# Nanobody substitutions against a bacterial four helix bundle protein

The target is a four helix bundle protein from bacteria.

Target sequence: MQDFRNLEVWKLAHQFTLIVYEVTKVFPGDERFGLVSQLRRASCSIGSNLAEGCGRGSDADFARFVQMSQGSASEVDYQLLLSRDLGFLPDEEYQTITEKLGSTRRMLNALLSRLRKS

Starting nanobody, numbered sequentially along the chain: QVQLVESGGGLVQAGGSLRLSCAASGSTLGLHSMGWYRQAPGKQRELVAAIYPGGIPLYGDFVKGRFTISRGNAKNTVYLQMNSLSVEDTAVYYCAATTEGRRSFGYAYWGQGTQVTVSS

Modelled complex:
Amino acid sequence: MQDFRNLEVWKLAHQFTLIVYEVTKVFPGDERFGLVSQLRRASCSIGSNLAEGCGRGSDADFARFVQMSQGSASEVDYQLLLSRDLGFLPDEEYQTITEKLGSTRRMLNALLSRLRKS
Amino acid sequence: QVQLVESGGGLVQAGGSLRLSCAASGSTLGLHSMGWYRQAPGKQRELVAAIYPGGIPLYGDFVKGRFTISRGNAKNTVYLQMNSLSVEDTAVYYCAATTEGRRSFGYAYWGQGTQVTVSS
């Protein structure tokens, strides 16, 4: 079993999630149980699925959880676009946050490719 | 409603450091985040650093650990410590603040900008 704390992609996903929690503090209060909740849940799921995959006994099982993390990252990507288009997230912050998400997604892709070839 | 006043810009040699300051005054109720943005001639304005109510900062990727945003003891002041400056950092630096209110459609508040010029 692998400790998720040693995964570089998990470290990046965790830092990304902390950013999402901070940025969503400035969203309108009537989104508290709407887009704020959805963004936080989806971003947290990126790291949570990686951590669960580390607890599995095979690379095939781990790869399934990495795919779930990819799915959560795609959900966050949409929700960030929606946040920008609704005016909750300024363009400059949107660009910076989506670049950080992109870095996480590239590392998820690389991890999944490695697991499928082994 | 809110006025932002920058200070600390100027001319500096490459490898040098500058500390920018921004003070918010006026009706500061409802300010959530404050930050620094920059715009070089012919380029789009980009985020340098923002600090949110929880104190966790967001940095543009080009910062690469060289800059640090901090908030003063009074919540109405932010600083940008800029180290290891290079000519690519030459730009007008703007302080900005956001509110929860009417979203970005209702506008962020912006300072007048302070020039930072890095010479080789």

Every structure and binding outcome here is predicted by computation rather than measured.

## 1. F105G

Is any binding penalty predicted from F105G in CDR3? None; it is a gain, and this design becomes the incumbent. The phenylalanine lies against target L86 and G87, whereas glycine makes a backbone-to-backbone hydrogen bond with G87. Binder R102 also reaches target V26 and F88, suggesting that removing the ring lets the loop settle closer.

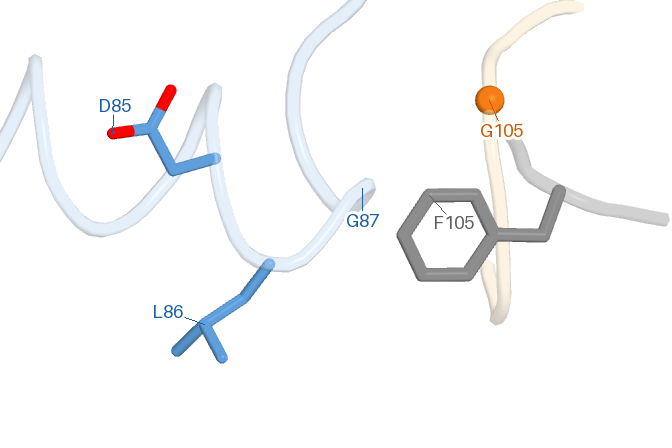
F105G beside target D85, L86 and G87, with the old side chain in gray, the new in orange and target residues in blue. These views use one predicted model apiece and draw its polar contacts as dashes; a bond that most other predictions lack is treated as absent in the text.

## 2. Y59F

Should we expect Y59F in CDR2 to leave binding intact, or change it? Leave it about intact, by prediction, and the incumbent stays. Either residue hydrogen-bonds to target K100 through its own backbone, which probably makes the tyrosine hydroxyl dispensable.

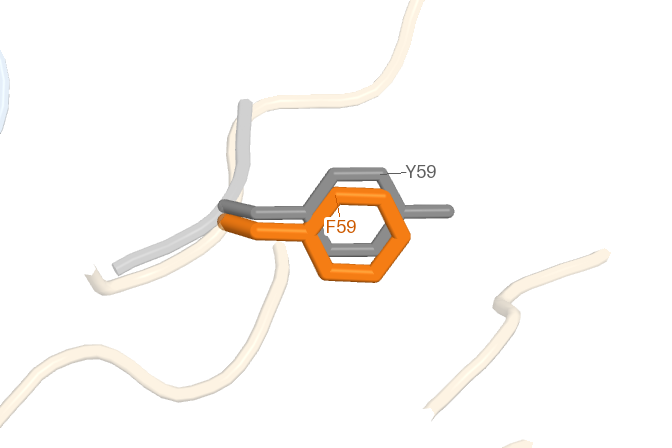
Y59F, with no target residue close enough to draw.

## 3. I56N, L58Y and G105H

Is the design with I56N and L58Y in CDR2 and G105H in CDR3 predicted to bind less well than the incumbent? Yes, far less well. In the incumbent, binder I56 meets target E22, binder L58 nestles among target I19, T96, I97 and K100, and binder G105 bonds to target G87. The variant cannot be placed reliably, so its contacts are unknown and no single substitution takes the blame.

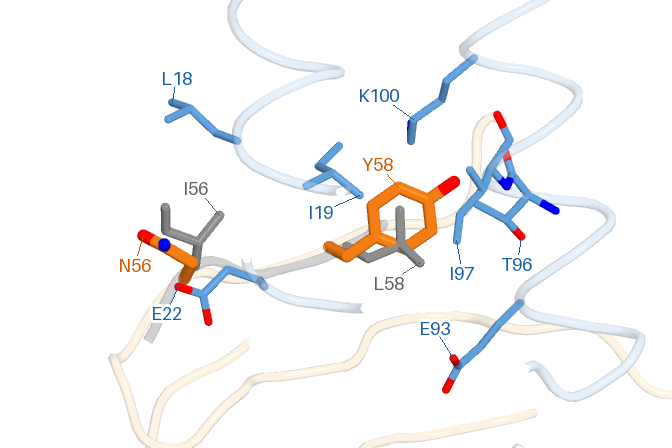
L58Y and I56N laid onto the earlier pose, near target I19, E22, T96, I97 and K100.

## 4. Y52V and G105L

Do Y52V in CDR2 and G105L in CDR3 carry a predicted binding penalty? Yes, a large one. The incumbent's Y52 rests on target E22 and V23 and hydrogen-bonds to target E93. Valine lacks that reach and hydroxyl, while leucine may crowd CDR3, but with no dependable pose both explanations remain inferences.

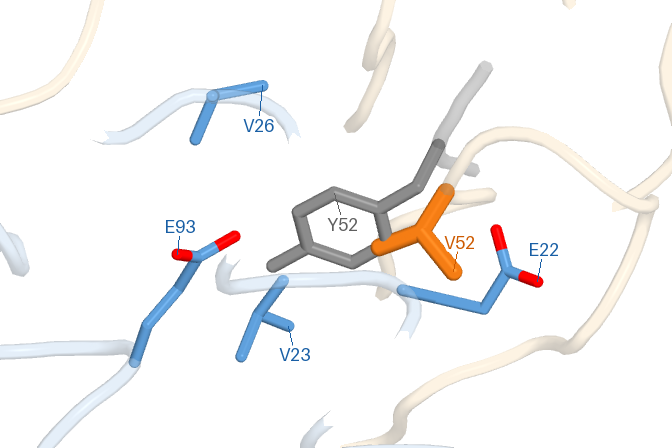
Y52V with target E22, V23, V26 and E93.

## 5. G101F, G105T and G106Q

Should G101F, G105T and G106Q in CDR3 preserve modelled binding, or change it? Change it, much for the worse. Beforehand, binder G101 grazes target V26, F27 and P28, binder G105 holds its backbone bond, and binder G106 has no steady partner. Afterward, no convincing pose emerges, perhaps because the loop needs the small size or flexibility of at least one of these glycines.

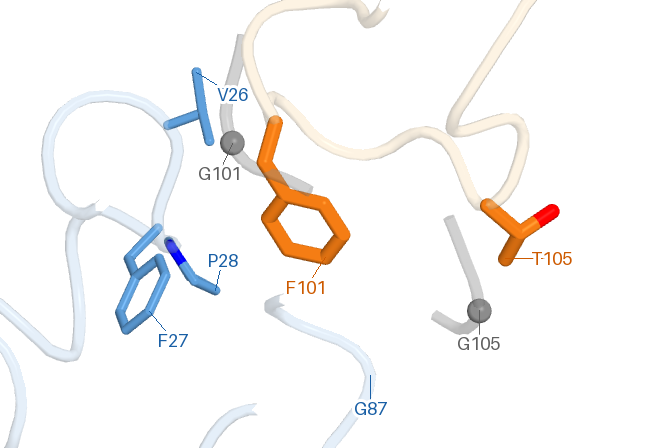
G101F and G105T with target V26, F27, P28 and G87.

## 6. G101E

Is the design with G101E in CDR3 expected to bind less well than the incumbent? No, it is predicted to bind better, and it takes over. Where glycine only skims the target, glutamate lies against target P28 and hydrogen-bonds to the backbone of target G29, plausibly anchoring CDR3. Binder P53 also gains contact with target V26, and binder L58 with target E93.

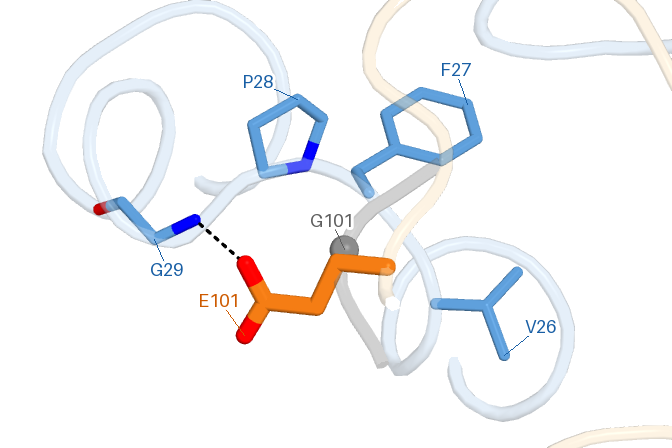
G101E with target V26, F27, P28 and G29.

## 7. P57M

Any predicted cost to binding from P57M in CDR2? Yes, a penalty. Both residues merely brush target I19, so the cause looks indirect. Although binder H32 and I56 gain contacts, binder Y37 loses its hydrogen bond to target E93, and binder Y52 parts from target V26.

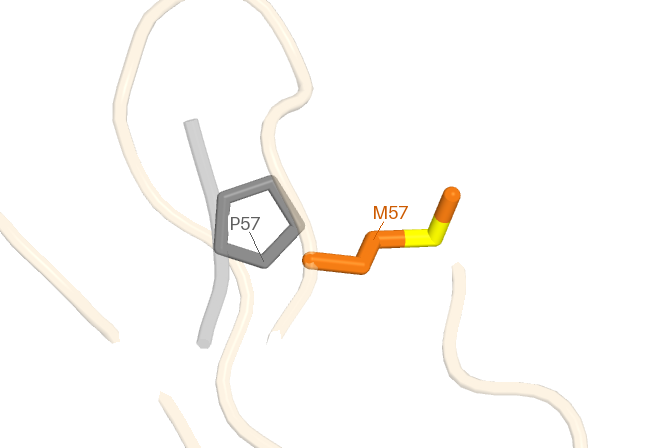
P57M, with no target residue near enough to show.

## 8. G54S

Should we expect G54S in CDR2 to leave binding alone, or alter it? Alter it, for the worse in the prediction. Serine's side chain takes over the hydrogen bond that glycine's backbone makes to target E22. The binder's Y37 and Y52 suffer the same losses as in design 7, and gains elsewhere apparently do not compensate.

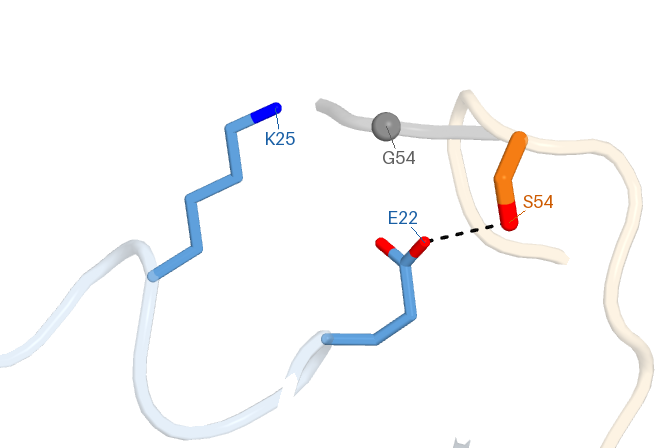
G54S with target E22 and K25.

## 9. P53S

Does the model have P53S in CDR2 binding less well than the incumbent? No, about as well, so the incumbent stays. Proline presses on target V26, while serine only grazes target E22 and K25. Binder H32 gains a hydrogen bond to the target's E22 backbone and contact with its K25, which may offset the lost packing.

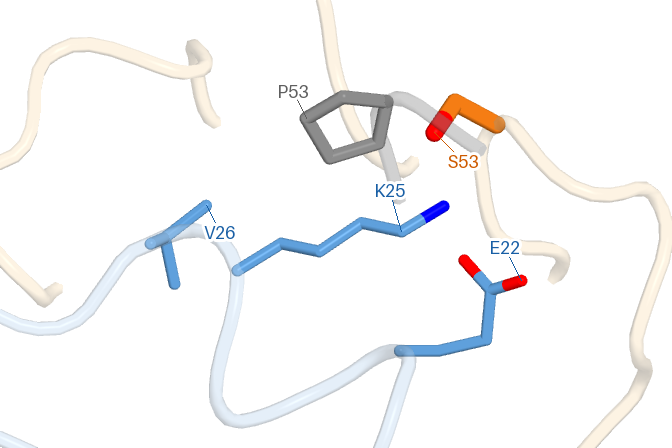
P53S with target E22, K25 and V26.

## 10. Y52K

Is there a computed binding penalty for Y52K in CDR2? Yes, a severe one. Tyrosine covers target E22, V23 and V26 and hydrogen-bonds to target E93, whereas the lysine design has no trustworthy pose. A positive charge might seem suited to those glutamates, but this result and design 4 suggest that the aromatic side chain matters more.

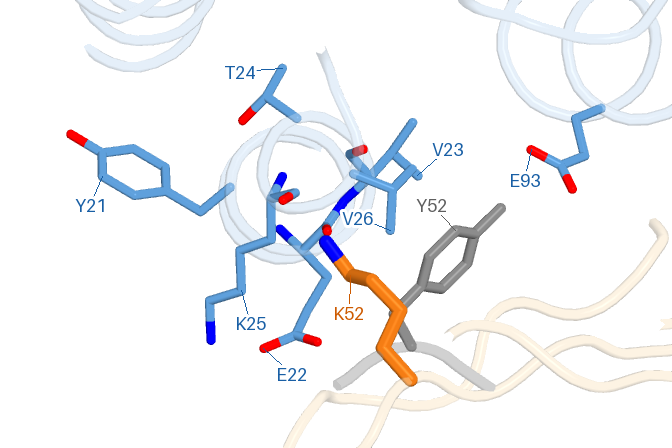
Y52K laid onto the earlier pose, near target E22, V23, V26 and E93.

## 11. P53S and S104G

Should P53S in CDR2 with S104G in CDR3 keep predicted binding intact, or change it? Change it, for the better, giving a new incumbent. Binder position 53 again gives up packing against target V26, and binder position 104 moves its light touch from target L86 and G87 to target F27, P28 and G29 as the pose shifts. Since P53S alone is neutral, S104G appears to make the difference, perhaps by freeing CDR3 to reposition.

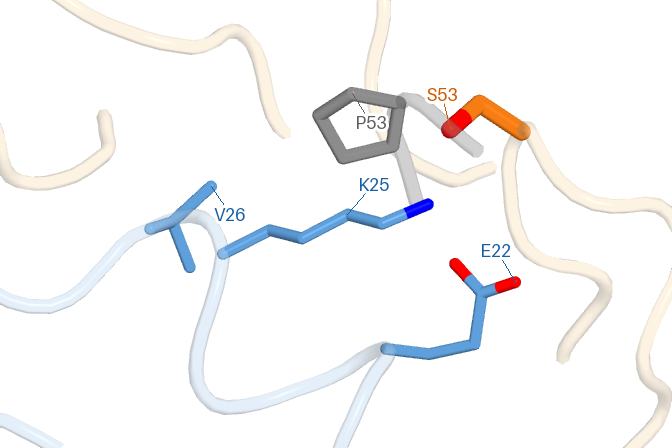
P53S beside target E22, K25 and V26.

## 12. I56L

Is the design with I56L in CDR2 predicted to bind less well than the incumbent? Yes, far less well. Leucine keeps isoleucine's contacts with target L18 and E22 and adds target I19. However, binder G54 loses its hydrogen bond to target E22, and binder L58 leaves target I97. Moving the side chain's branch point seems to unsettle its neighbors.

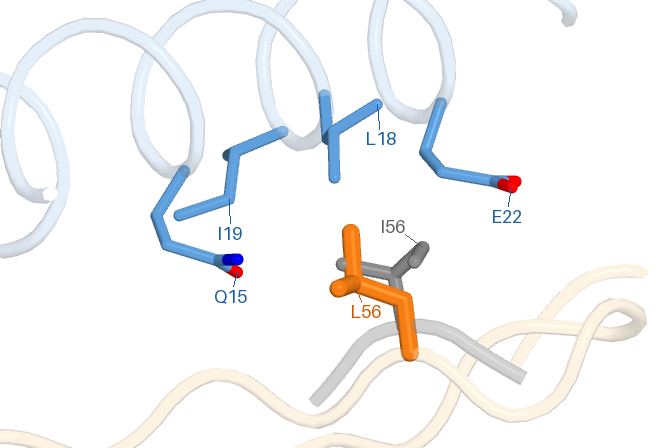
I56L with target Q15, L18, I19 and E22.

## 13. H32E

Any modelled binding penalty from H32E in CDR1? Yes, a heavy one. Histidine hydrogen-bonds to the target's E22 backbone and sits against its K25 and V26. Glutamate scarcely reaches V26 and, when charged, cannot donate a hydrogen bond. Backbone bonds from binder G105 and G106 to target F27 and V26 also vanish, suggesting that the disruption spreads to CDR3.

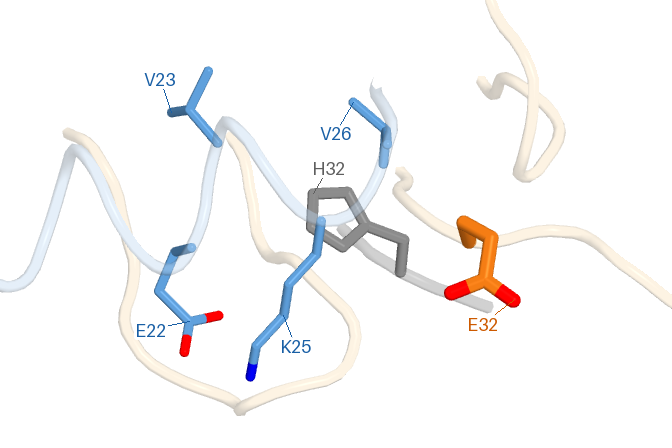
H32E with target E22, V23, K25 and V26.

## 14. S53N, G54S and P57L

Should we expect S53N, G54S and P57L in CDR2 to leave binding intact, or change it? Change it, with a predicted improvement, and all three carry forward. Binder position 53 goes from faint contact to no steady contact, S54 bonds to target E22 by side chain instead of backbone, and binder L57, like proline, brushes target I19. Binder Y37 replaces Y52 as hydrogen-bond partner to target E93. G54S alone hurts in design 8, so context seems important, and no one substitution earns the credit.

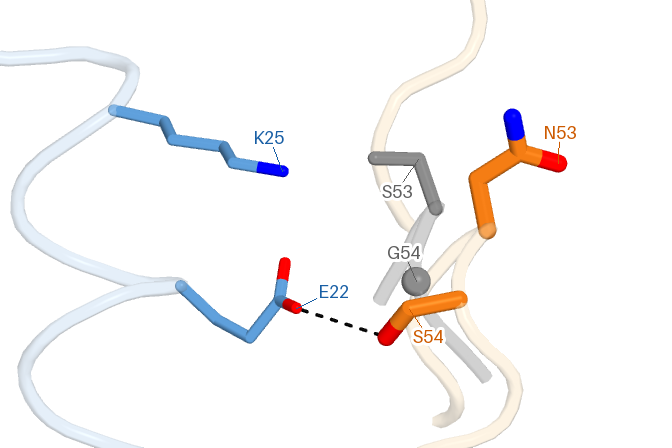
G54S and S53N with target E22 and K25.

## 15. L58Y and G106I

Is the design with L58Y in CDR2 and G106I in CDR3 computed to bind less well than the incumbent? Yes, by a wide margin. The incumbent's L58 fits against target I19, T96 and K100, and its G106 skims target V26. The variant finds no reliable placement. Tyrosine may be too bulky here, but neither this design nor design 3 tests it alone.

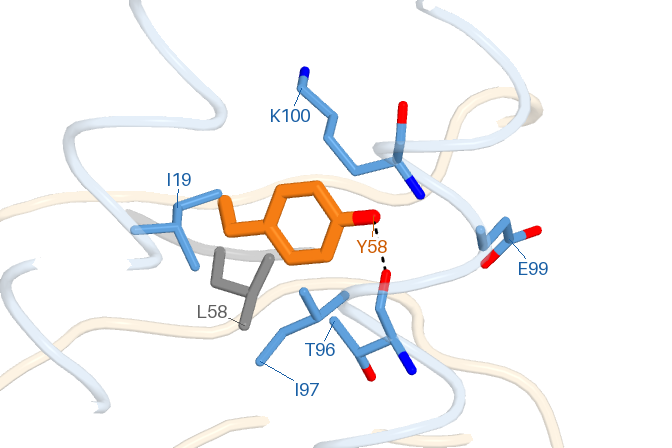
L58Y with target I19, T96, I97, E99 and K100.

## 16. L57W

Does L57W in CDR2 bring a predicted binding penalty? Yes, so leucine stays. Both side chains make only glancing contact with target I19, and no other contacts change, leaving the decline unexplained.

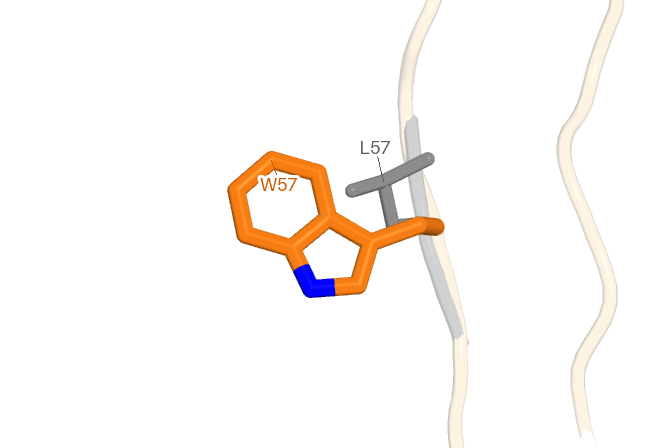
L57W, with no target residue within drawing range.

## 17. I56V

Should I56V in CDR2 preserve modelled binding, or change it? Preserve it, more or less, and the incumbent remains. Valine gives up target L18 but still lies against target E22. Unlike leucine, it branches at the beta carbon as isoleucine does, so that shape may count for more than reach.

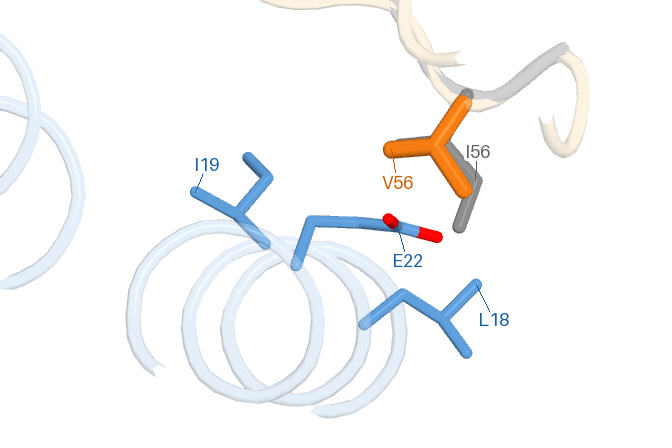
I56V with target L18, I19 and E22.

## 18. H32K

Is the design with H32K in CDR1 expected to bind less well than the incumbent? Yes, far less well. Lysine keeps contact with target V26 but loses histidine's hold on target E22 and K25. The pose shifts, and despite new contacts elsewhere, binder G105 loses its backbone bond to target F27. With both charges faring badly, the ring's shape and hydrogen bonding are the likely requirements.

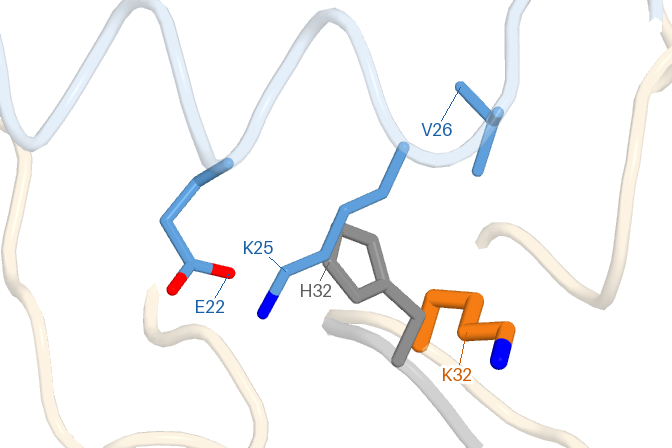
H32K with target E22, K25 and V26.

## 19. I56R

Any predicted binding penalty from I56R in CDR2? Yes, a large one. Arginine touches target L18 and E22 as isoleucine does, but forms no salt bridge. The pose shifts and binder Y37 loses target E93, consistent with a site that prefers a compact, beta-branched residue.

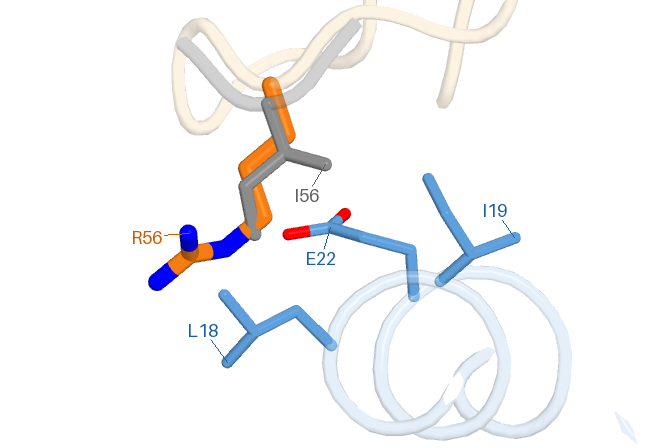
I56R with target L18, I19 and E22.

## What this target wants from a binder

Design 14 is the best overall and is predicted to bind far better than the start, from which it differs by P53N, G54S, P57L, G101E, S104G and F105G.

Its sequence: QVQLVESGGGLVQAGGSLRLSCAASGSTLGLHSMGWYRQAPGKQRELVAAIYNSGILLYGDFVKGRFTISRGNAKNTVYLQMNSLSVEDTAVYYCAATTEERRGGGYAYWGQGTQVTVSS

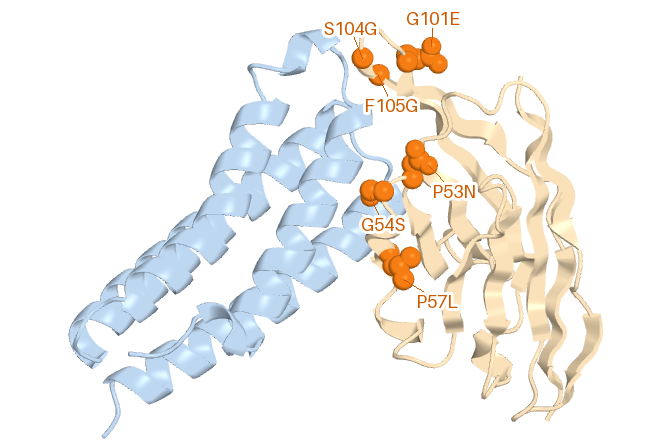
The final complex, with the target pale blue, the binder pale orange and side chains that differ from the start as orange spheres.

Along the target helix bearing L18, E22, K25 and V26, the predictions favor histidine at binder position 32, tyrosine at 52, a hydrogen-bond donor at 54, and isoleucine or valine at 56. Binder L58 spans from target I19 to T96 and K100 on a second helix. There, binder Y37 and L47 supply packing, the binder's Y59 backbone adds a hydrogen bond, and binder R45 and D61 form salt bridges with target E92 and K100, respectively. Those four framework positions are never varied, so their preferences are untested.

In the binder's CDR3, the predictions favor glutamate at 101 and glycines at 104 and 105, with the G105 backbone bonding to target F27 and binder E100 resting on target V26.

They disfavor glutamate or lysine at binder position 32, lysine at 52, leucine or arginine at 56, and methionine or tryptophan at 57. Tyrosine at 58 and larger residues at 105 or 106 also look risky, though that evidence comes mostly from combined substitutions. Overall, close fit and backbone hydrogen bonds appear to serve predicted binding better than added bulk or a positive charge aimed at the target's glutamates.